The site on this O-methyltransferase from Nocardiopsis posed a mixed chemical problem. Its helices and loops placed hydrophobic side chains among acidic and basic ones, so a partner had to cover nonpolar surface without burying unpaired charges.

Target sequence: MTTPADIDLDLITHLYRTHRDDLARLRDQQRHHQQQADPTMTPQLDDLEAEITYLLLRHHQPRNVVEIGTYYGWSTTWILSALRDNGTGHLHSFDIVDHAPRHVPENLAGDRWTFTQGDVRAKVAHMPAHTDYLFIDAAHNGWFARWYIHHLLPTLCLIYTSDAADE

Starting 73-residue minibinder: MSPVVTLFASNGDRVDIMSGRPGPDGTVTYILYVFDRDNRLLIIAIYRTPADADVDDVLELLDFAVRVARRRR

Co-folded model of the target and the binder:
């Protein structure tokens, strides 16, 4: 059985309390990053997805995280911040466009981030042998869903997808 | 329309928090849909925050969601 784990409301509420000060600092950093990428945008509560991703990563402490879909690196910076704060873990990101490498701060990326430009289905050789956490923020279709279920879920501990993934 | 996040209460109820919509005078309105295990809609709740909400505002929203989910037991 390889279904995504349900996100527990009580757990997330507890994690928000536990990491309150870290989240406050990161929301301020997100506002700064957003100004560099799109200065007309303002940080909003609609970024709950990224904050919950940060919290789940802090909680689970994964070694290998895979991100499919980075665009300008919004979720990427939240994920890297979690790995930095954990002191362990590596992020493997994939996108057909190369915006994120130009916008993710180098000191945050450190030696914990590998970006591969291209369709992830054509770049399987760049995937880690085991994926502990999968983040998908890209358009979904039946072909892509069948691909990641077949190739990634047998080794995957957790999956989190954006709202575009439910088709 | 897709929720921003879907969370599950300990009693098995599902809480879908819908994307914040701009409200009057700079507030943001969130709509919470609570479903039971059979996917029956139990509650629709509305929560408003300042547009520049901080972590404490998010905690209050989550506490609100917990209270809403508990009322359906």
């Amino acid at each position: 059985m390889t279904t995504p784990a349900d996100i527990d409301l009580d757990l997330i509420t507890h994690l928000y309390r536990t990491h309150r000060d870290d989240l406050a600092r990161l929301r301020d950093q997100q506002r700064h990053h957003q100004q560099q990428a799109d200065p007309t945008m303002t940080p909003q509560l609609d970024d709950l997805e990224a904050e919950i991703t940060y919290l789940l990563l802090r909680h689970h402490q994964p070694r290998n995280v895979v991100e499919i879909g980075t665009y300008y690196g919004w979720s990427t910076t939240w994920i890297l911040s979690a790995l930095r704060d954990n002191g362990t873990g590596h992020l493997h990101s994939f996108d057909i466009v190369d915006h994120a490498p130009r916008h993710v701060p180098e000191n945050l990326a450190g030696d914990r981030w590998t970006f591969t430009q291209g369709d992830v289905r054509a770049k399987v050789a760049h995937m880690p042998a085991h994926t502990d956490y999968l983040f998908i923020d890209a358009a979904h279709n039946g072909w892509f869903a069948r691909w990641y279920i077949h190739h990634l879920l047998p080794t995957l501990c957790l999956i989190y997808t954006s709202d575009a993934a439910d088709e | 329309m897709s929720p921003v996040v879907t969370l599950f209460a300990s009693n098995g109820d599902r809480v879908d928090i819908m994307s914040g919509r701009p409200g009057p005078d700079g507030t943001v309105t969130y709509i919470l849909y609570v479903f039971d295990r059979d996917n029956r809609l139990l509650i629709i709740a509305i929560y408003r925050t300042p547009a520049d909400a901080d972590v404490d505002d998010v905690l209050e929203l989550l506490d609100f969601a917990v209270r809403v989910a508990r009322r359906r037991r």

Every structure and binding outcome described here was computed, and none was measured. The starting design had no reliable placement on the target. Each variant carried swaps in the best binder up to that point, called the current lead.

## Variant 1

The binder received glutamine in place of Asp52 and glutamate in place of Asp54, both in a loop, and tyrosine in place of helical Val66. None had defined contacts. The result was likely a poorer binder than the starting design. It also lacked a reliable placement, leaving the decline unexplained.

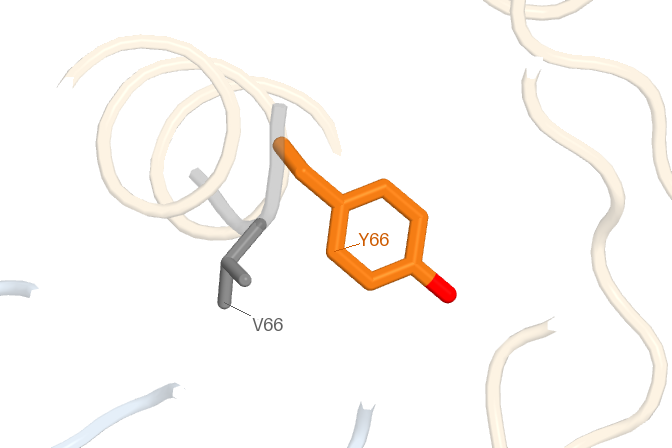
Tyrosine (orange) in place of Val66 (gray), with the old binder overlaid on the new pose and no target residue (blue in the close-ups) near enough to draw. In every panel, a dashed line is a polar contact in that particular model; some don't hold up in repeat predictions, and the text doesn't count them.

## Variant 2

Arginine in place of Ser19 and histidine in place of Leu32 altered the second and third strands, where no contacts had been established. Affinity was estimated to be lower than that of the starting design. No dependable complex emerged, and neither swap could be blamed individually.

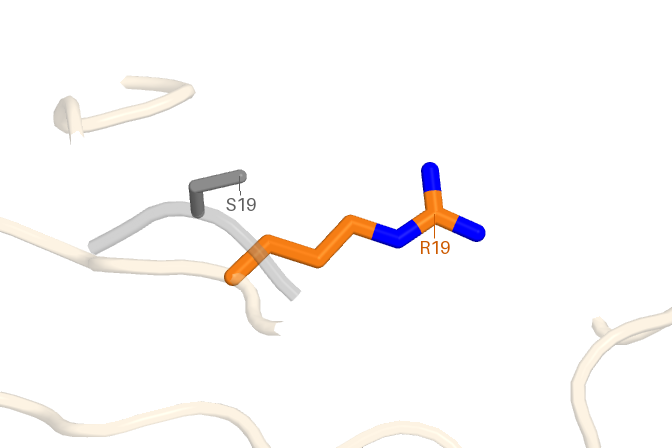
Arginine in place of Ser19, with the old binder overlaid on the new pose.

## Variant 3

This variant put isoleucine in place of first-strand Val4, proline in place of loop residue Ala53 and isoleucine in place of helical Val55, all previously without defined partners. The predicted effect on binding was strongly favorable, and it became the current lead.

Ile4 rested against target Asp46 and Leu48, the Pro53 backbone hydrogen-bonded to target Arg27, and Ile55 nestled among target Tyr16, Arg20, Leu23 and Ala24. Added nonpolar surface and a stiffer loop may both have helped, but their shares could not be separated.

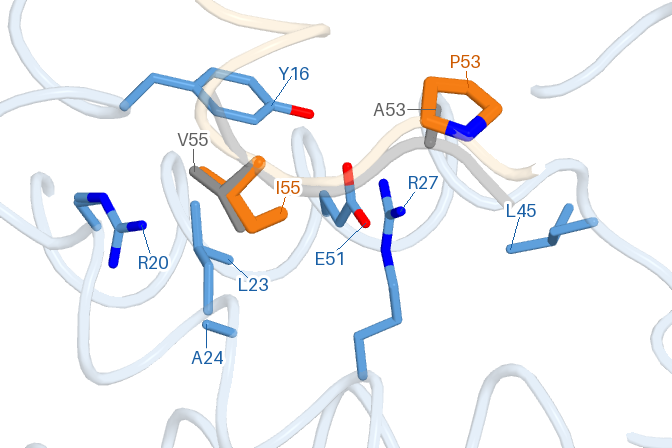
Isoleucine in place of Val55 and proline in place of Ala53, with target Tyr16, Arg20, Leu23, Ala24 and Arg27.

## Variant 4

The second strand took isoleucine in place of Val15 and leucine in place of Ile17, which had grazed target Leu9 and Leu48, respectively. Carrying both, the binder was predicted to bind far worse than the current lead. Its placement became uncertain, suggesting that side-chain shape mattered here even when hydrophobic character was preserved.

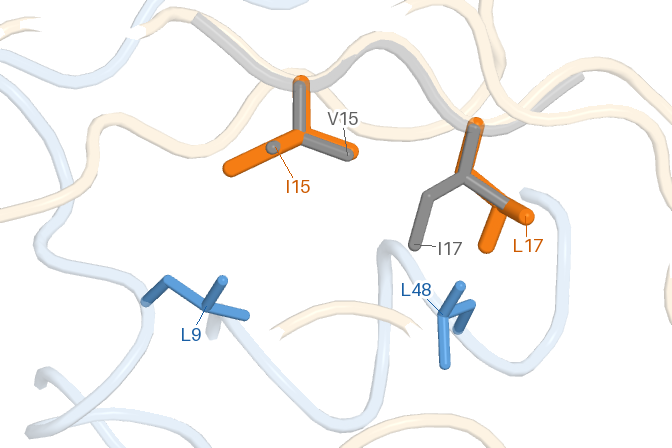
Leucine in place of Ile17 and isoleucine in place of Val15, overlaid on the earlier pose with target Leu9 and Leu48.

## Variant 5

Arginine in place of Ser19 was paired with valine in place of Ile55. The serine had no consistent partner, while the isoleucine lay against target Tyr16, Arg20, Leu23 and Ala24. Binding was predicted to improve, and both swaps were carried forward.

The binder shifted, with Arg19 forming a salt bridge to target Asp46 and Ser2 a hydrogen bond to target Asp163. Val55 kept the same neighbors. The new charge pair was a plausible cause. Arg19 had not rescued variant 2, perhaps because that binder lacked a settled interface or also carried His32.

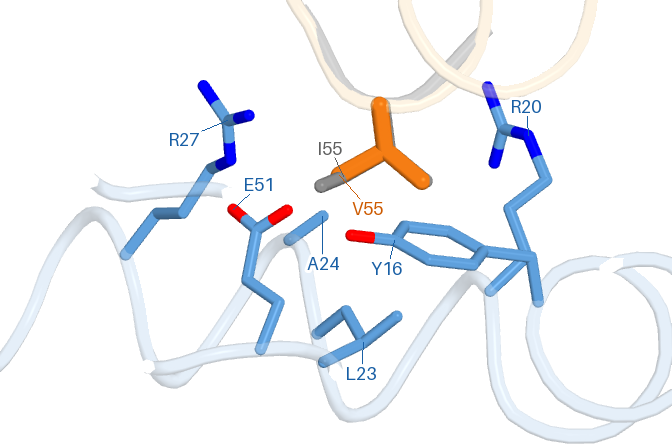
Valine in place of Ile55, with target Tyr16, Arg20, Leu23 and Ala24.

## Variant 6

Serine went in place of first-strand Thr6, which had brushed target Ile7, and isoleucine in place of Val55, which faced the patch around target Leu23. This was likely a better binder than the current lead, and replaced it.

Both positions kept their partners, while Ser2 lost its hydrogen bond to target Asp163. Isoleucine's extra carbon may have filled the patch more fully, although the serine could also have contributed.

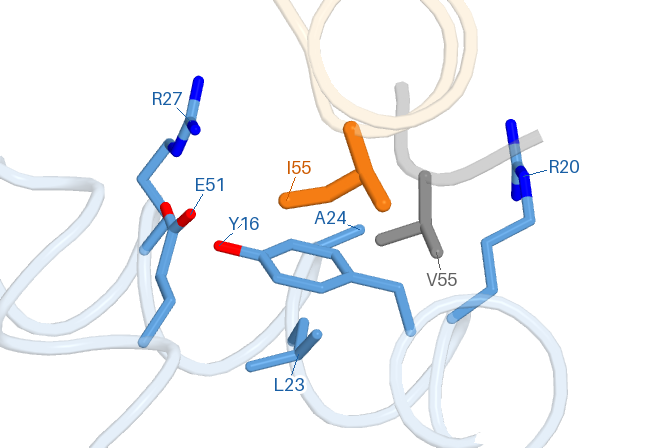
Isoleucine in place of Val55, with target Tyr16, Arg20, Leu23 and Ala24.

## Variant 7

The swaps were phenylalanine in place of Leu7, tryptophan in place of Tyr33 and histidine in place of Leu62. First-strand Leu7 had contacted target Ile7 and Leu9, helical Leu62 had met target Thr13 and Tyr16, and third-strand Tyr33 had no regular partner. Estimated affinity fell far below that of the current lead.

No reliable binding geometry remained. Larger rings or a polar histidine may have disrupted the fit that the two leucines provided.

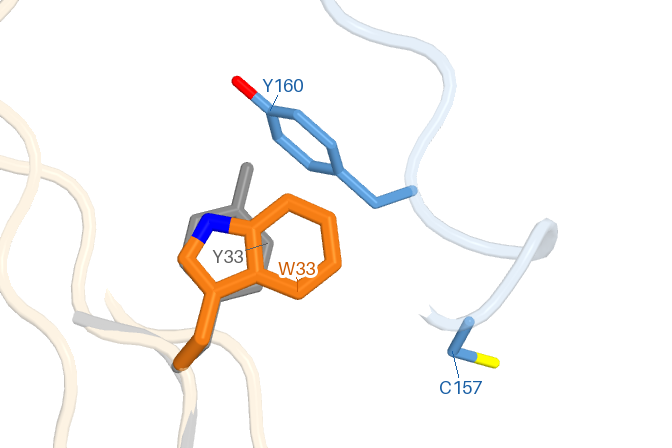
Tryptophan in place of Tyr33, overlaid on the earlier pose with target Cys157 and Tyr160.

## Variant 8

The third strand took phenylalanine in place of Tyr30, and the helix took glutamate in place of Asp63 and alanine in place of Arg70. Tyr30 had no lasting target contact, Asp63 formed a salt bridge with target Arg17, and Arg70 skimmed target Asp10. The computed effect on binding was favorable, and all three swaps were retained.

Glu63 preserved the salt bridge, while Phe30 and Ala70 made no consistent contact. Binder Ser2 settled against target Asp163, and binder Leu59 left target Tyr16. Glutamate's longer reach may have suited the bridge, but the contacts did not clearly explain the gain.

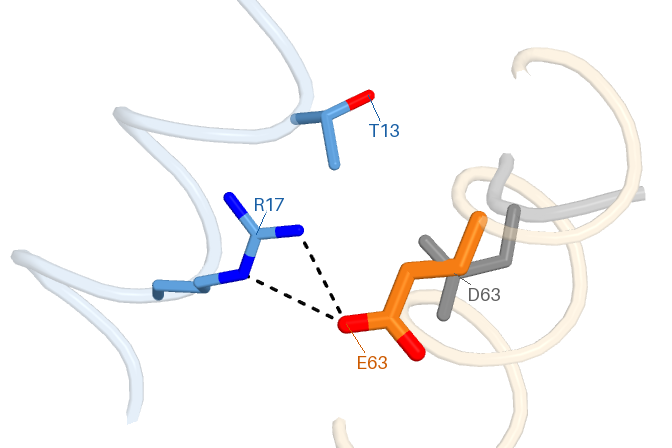
Glutamate in place of Asp63, with target Thr13 and Arg17.

## Variant 9

Glutamate in place of loop residue Asp54 accompanied proline in place of Ala69, late in the helix. The original residues had lightly touched target Arg27 and Leu9, respectively. Binding was predicted to be essentially unchanged, and the current lead stood.

Glu54 still grazed target Arg27, Pro69 had no regular partner, and Ser2 came away from target Asp163. Both swapped positions appeared peripheral, and proline was perhaps tolerated because little helix followed it.

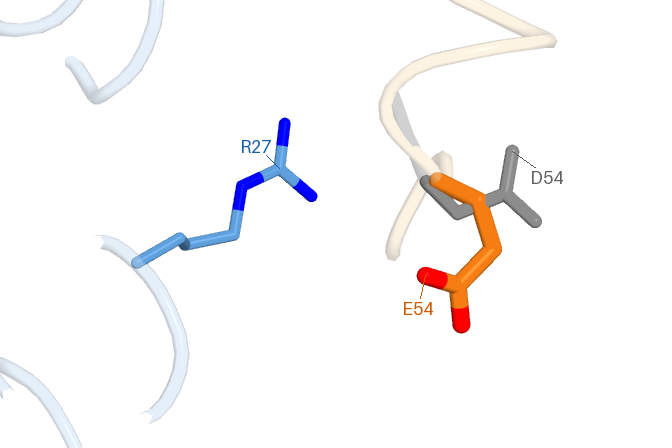
Glutamate in place of Asp54, with target Arg27.

## Variant 10

Phenylalanine went in place of Met18, a second-strand residue without a stable target contact, and alanine in place of Val66, which had leaned on target Leu9. The binder was likely on par with the current lead and was not adopted.

Ala66 only just reached target Leu9, but binder Leu62 now met that residue and binder Leu59 regained target Tyr16. These adjustments may have offset the smaller side chain.

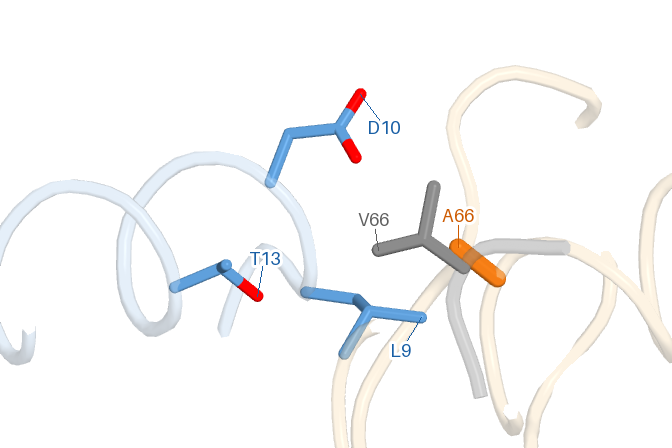
Alanine in place of Val66, with target Leu9, Asp10 and Thr13.

## Variant 11

This variant had histidine in place of Ile4 and serine in place of Ala69. Ile4 had lain across target Asp46, Leu48 and Glu49, while Ala69 had brushed target Leu9. Affinity was estimated to be lower than that of the current lead.

His4 made only glancing contact with target Glu49 and Asp163, Ser69 kept its light contact, and Ser2 withdrew from target Asp163. Lost packing at position 4 seemed the likelier cause, suggesting a need for aliphatic bulk despite the nearby acids.

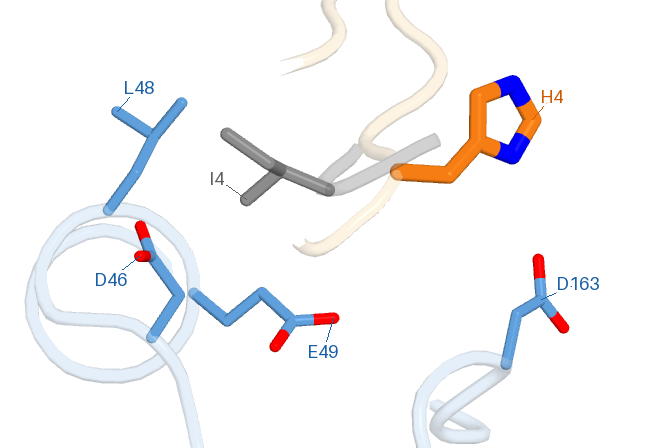
Histidine in place of Ile4, with target Asp46, Leu48, Glu49 and Asp163.

## Variant 12

The helix received proline in place of Leu59 and aspartate in place of Glu63. Both had engaged target Arg17, through packing and a salt bridge, respectively. The modelled effect on binding was neutral, so the current lead was kept.

Asp63 maintained the bridge, and Pro59 contacted target Tyr16 and Arg17. Binder Val15 and Leu62 also closed onto target Leu9, and Phe30 onto target Leu48. Proline may have been acceptable because it sat near the start of the helix.

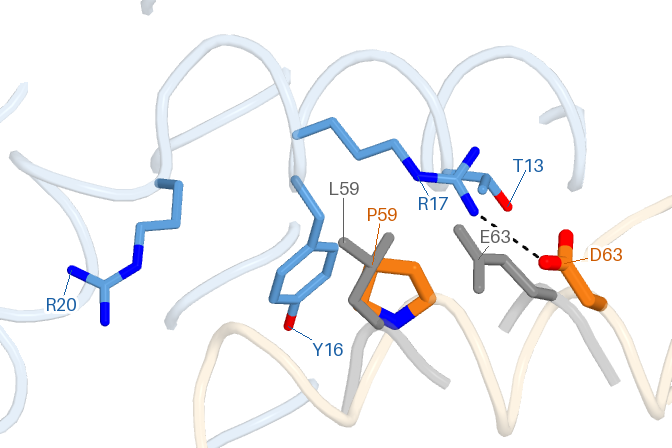
Proline in place of Leu59 and aspartate in place of Glu63, with target Thr13, Tyr16, Arg17 and Arg20.

## Variant 13

Histidine was put in place of terminal Met1, which had grazed target Asp166, and tyrosine in place of Arg19, the salt-bridge partner of target Asp46. Carrying these swaps, the binder was expected to bind much worse than the current lead.

His1 had no consistent partner, and Tyr19 rested on target Asp46 without pairing its charge. The binder shifted, and Ile55 lost target Tyr16. Removal of the salt bridge was the most plausible cause, consistent with variant 5.

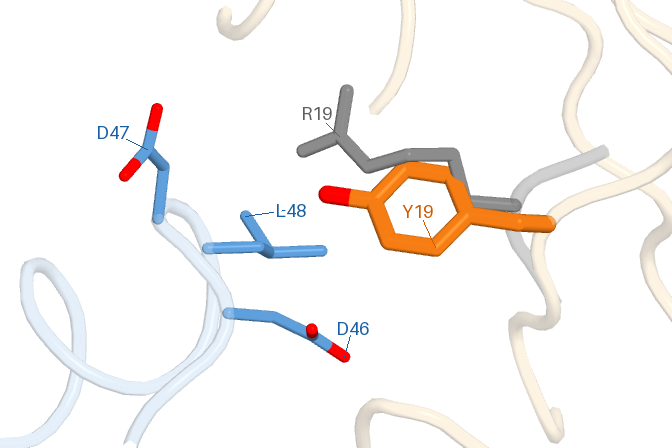
Tyrosine in place of Arg19, with target Asp46, Asp47 and Leu48.

## Variant 14

Alanine in place of Pro3 was combined with glutamate in place of Leu7. The loop proline had no regular target contact, whereas the leucine lay against target Ile7 and Leu9. Binding was predicted to be severely compromised.

The binder could no longer be placed reliably. A carboxylate among hydrophobic side chains is costly to strip of water, which probably mattered here, though losing proline may also have loosened the chain.

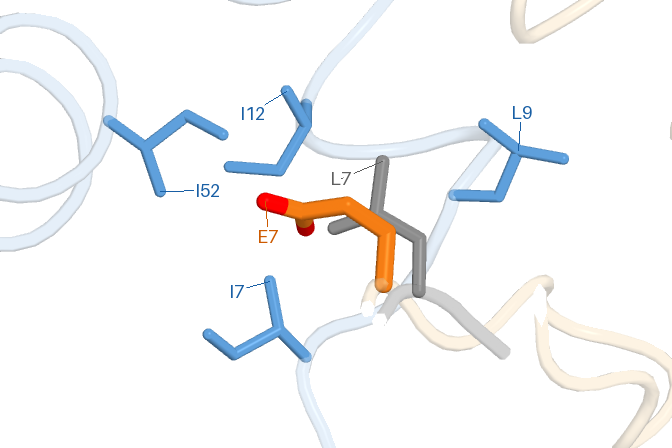
Glutamate in place of Leu7, overlaid on the earlier pose with target Ile7, Leu9, Ile12 and Ile52.

## Variant 15

The helix took valine in place of Ile55, at the patch around target Leu23, and methionine in place of Ala65, which had sat against target Leu9. This was likely a far poorer binder than the current lead.

Both positions kept their partners and Leu62 gained target Ile12, so the contacts did not explain the loss. Valine had been compatible with a gain in variant 5, making crowding by methionine a possibility, perhaps compounded by looser packing at position 55.

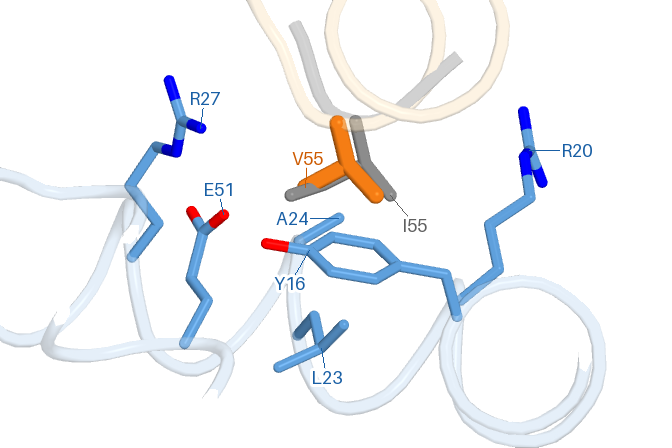
Valine in place of Ile55, with target Tyr16, Arg20, Leu23 and Ala24.

## Variant 16

Alanine in place of Leu59 and tyrosine in place of Glu63 changed the two helical residues that engaged target Arg17. Affinity was estimated to be much lower than that of the current lead, and no dependable complex remained.

Variant 12 had tolerated swaps at both positions while keeping an acid at 63. Loss of the salt bridge was therefore a reasonable explanation, although alanine also offered less packing surface.

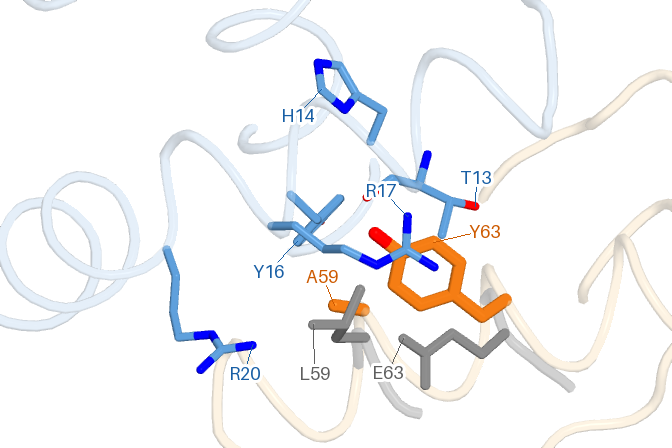
Tyrosine in place of Glu63 and alanine in place of Leu59, overlaid on the earlier pose with target Thr13, Tyr16, Arg17 and Arg20.

## Variant 17

The swaps were arginine in place of Phe8, alanine in place of Val66 and glutamate in place of Arg67. First-strand Phe8 had rested on target Asp6 and made backbone hydrogen bonds with target Ile7 and Leu9. In the helix, Val66 had contacted target Leu9, and Arg67 had no stable partner. The predicted effect on binding was strongly detrimental.

Arg8 kept those interactions and added a salt bridge to target Asp6, while the helix contacts adjusted as in variant 10. The contacts thus left the loss unexplained. Since Ala66 had been tolerated before, Arg8 or Glu67 seemed more likely responsible.

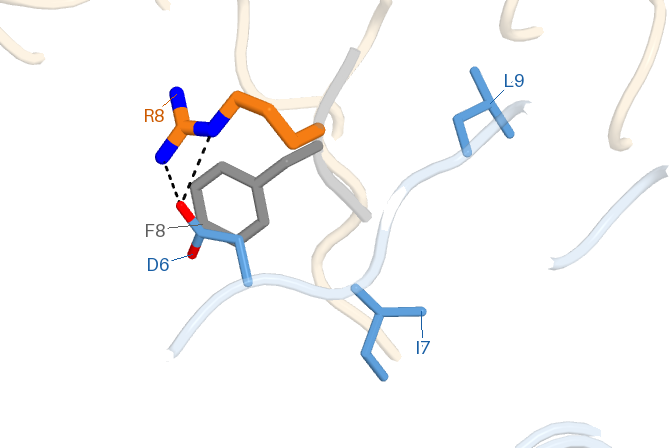
Arginine in place of Phe8, with target Asp6, Ile7 and Leu9.

## Variant 18

The first strand received tyrosine in place of Ser6, isoleucine in place of Phe8 and isoleucine in place of Ala9. Ser6 and Ala9 had skimmed target Ile7 and Leu9, respectively, while Phe8 bonded to their backbone and lay on target Asp6. With these swaps, the binder was predicted to bind far worse than the current lead.

Those contacts persisted, and only Ser2's packing against target Asp163 was lost, which hardly explained the decline. The altered bulk may have strained the strand.

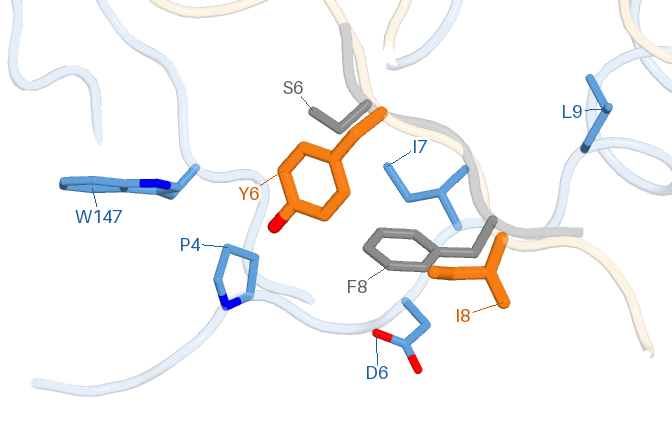
Isoleucine in place of Phe8 and tyrosine in place of Ser6, with target Pro4, Asp6, Ile7, Leu9 and Trp147.

## Variant 19

Tyrosine went in place of both Arg19, which had paired with target Asp46, and Ile55, which had occupied the patch around target Leu23. Modelled binding was greatly compromised relative to the current lead, and the placement became uncertain. The swaps removed a charge pair and may have overfilled the patch, though neither effect was isolated.

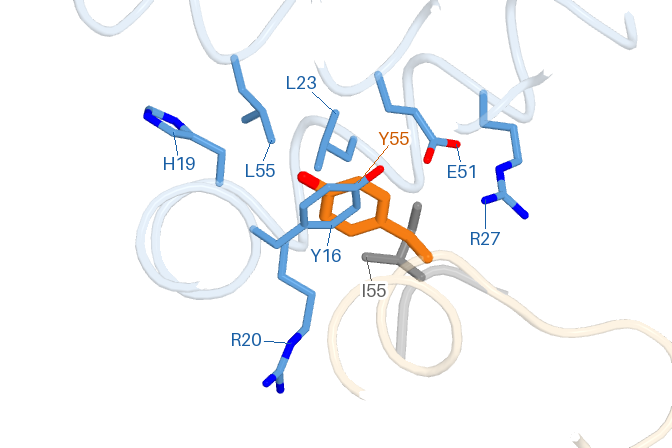
Tyrosine in place of Ile55, overlaid on the earlier pose with target Tyr16, Arg20, Leu23 and Arg27.

## The resulting design

Variant 8 was the best overall, with a confidently modelled interface and far better predicted binding than the start. It differed from the starting design by Ile4, Ser6, Arg19, Phe30, Pro53, Ile55, Glu63 and Ala70.

Final sequence: MSPIVSLFASNGDRVDIMRGRPGPDGTVTFILYVFDRDNRLLIIAIYRTPADPDIDDVLELLEFAVRVAARRR

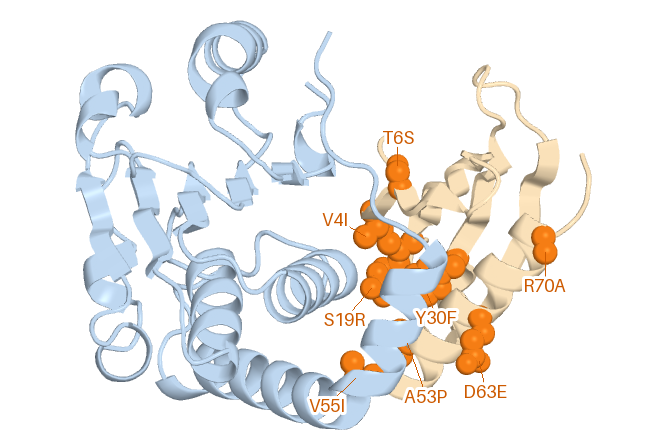
The final complex, with the target pale blue, the binder pale orange and side chains that differ from the start as orange spheres.

## What the predictions favored

Along the binder's first strand, the predictions favored aliphatic side chains: Ile4 and Val5 around target Leu48, and Leu7 against target Ile7 and Leu9. Phe8 supplied backbone hydrogen bonds, and both variants that replaced it fared poorly. On the helix, they favored isoleucine at 55 against target Tyr16, Arg20, Leu23 and Ala24, leucine at 62 against target Thr13 and Tyr16, and a small residue at 65 beside target Leu9.

Complementary charges bordered this packing, with arginine at 19 for target Asp46 and either acid at 63 for target Arg17. Binder Asp52 and Asp56 also paired with target Arg31 and Arg20, respectively, and the Pro53 backbone bonded to target Arg27.

Binder positions 18, 54, 59, 66 and 69 tolerated some change. Because swaps always came in groups, individual preferences remained inferences, but the predictions argued against polar residues at 4, 7 and 62, tyrosine in place of the charges at 19 and 63, extra bulk at 7, 55 and 65, and reshaping Val15 and Ile17 together.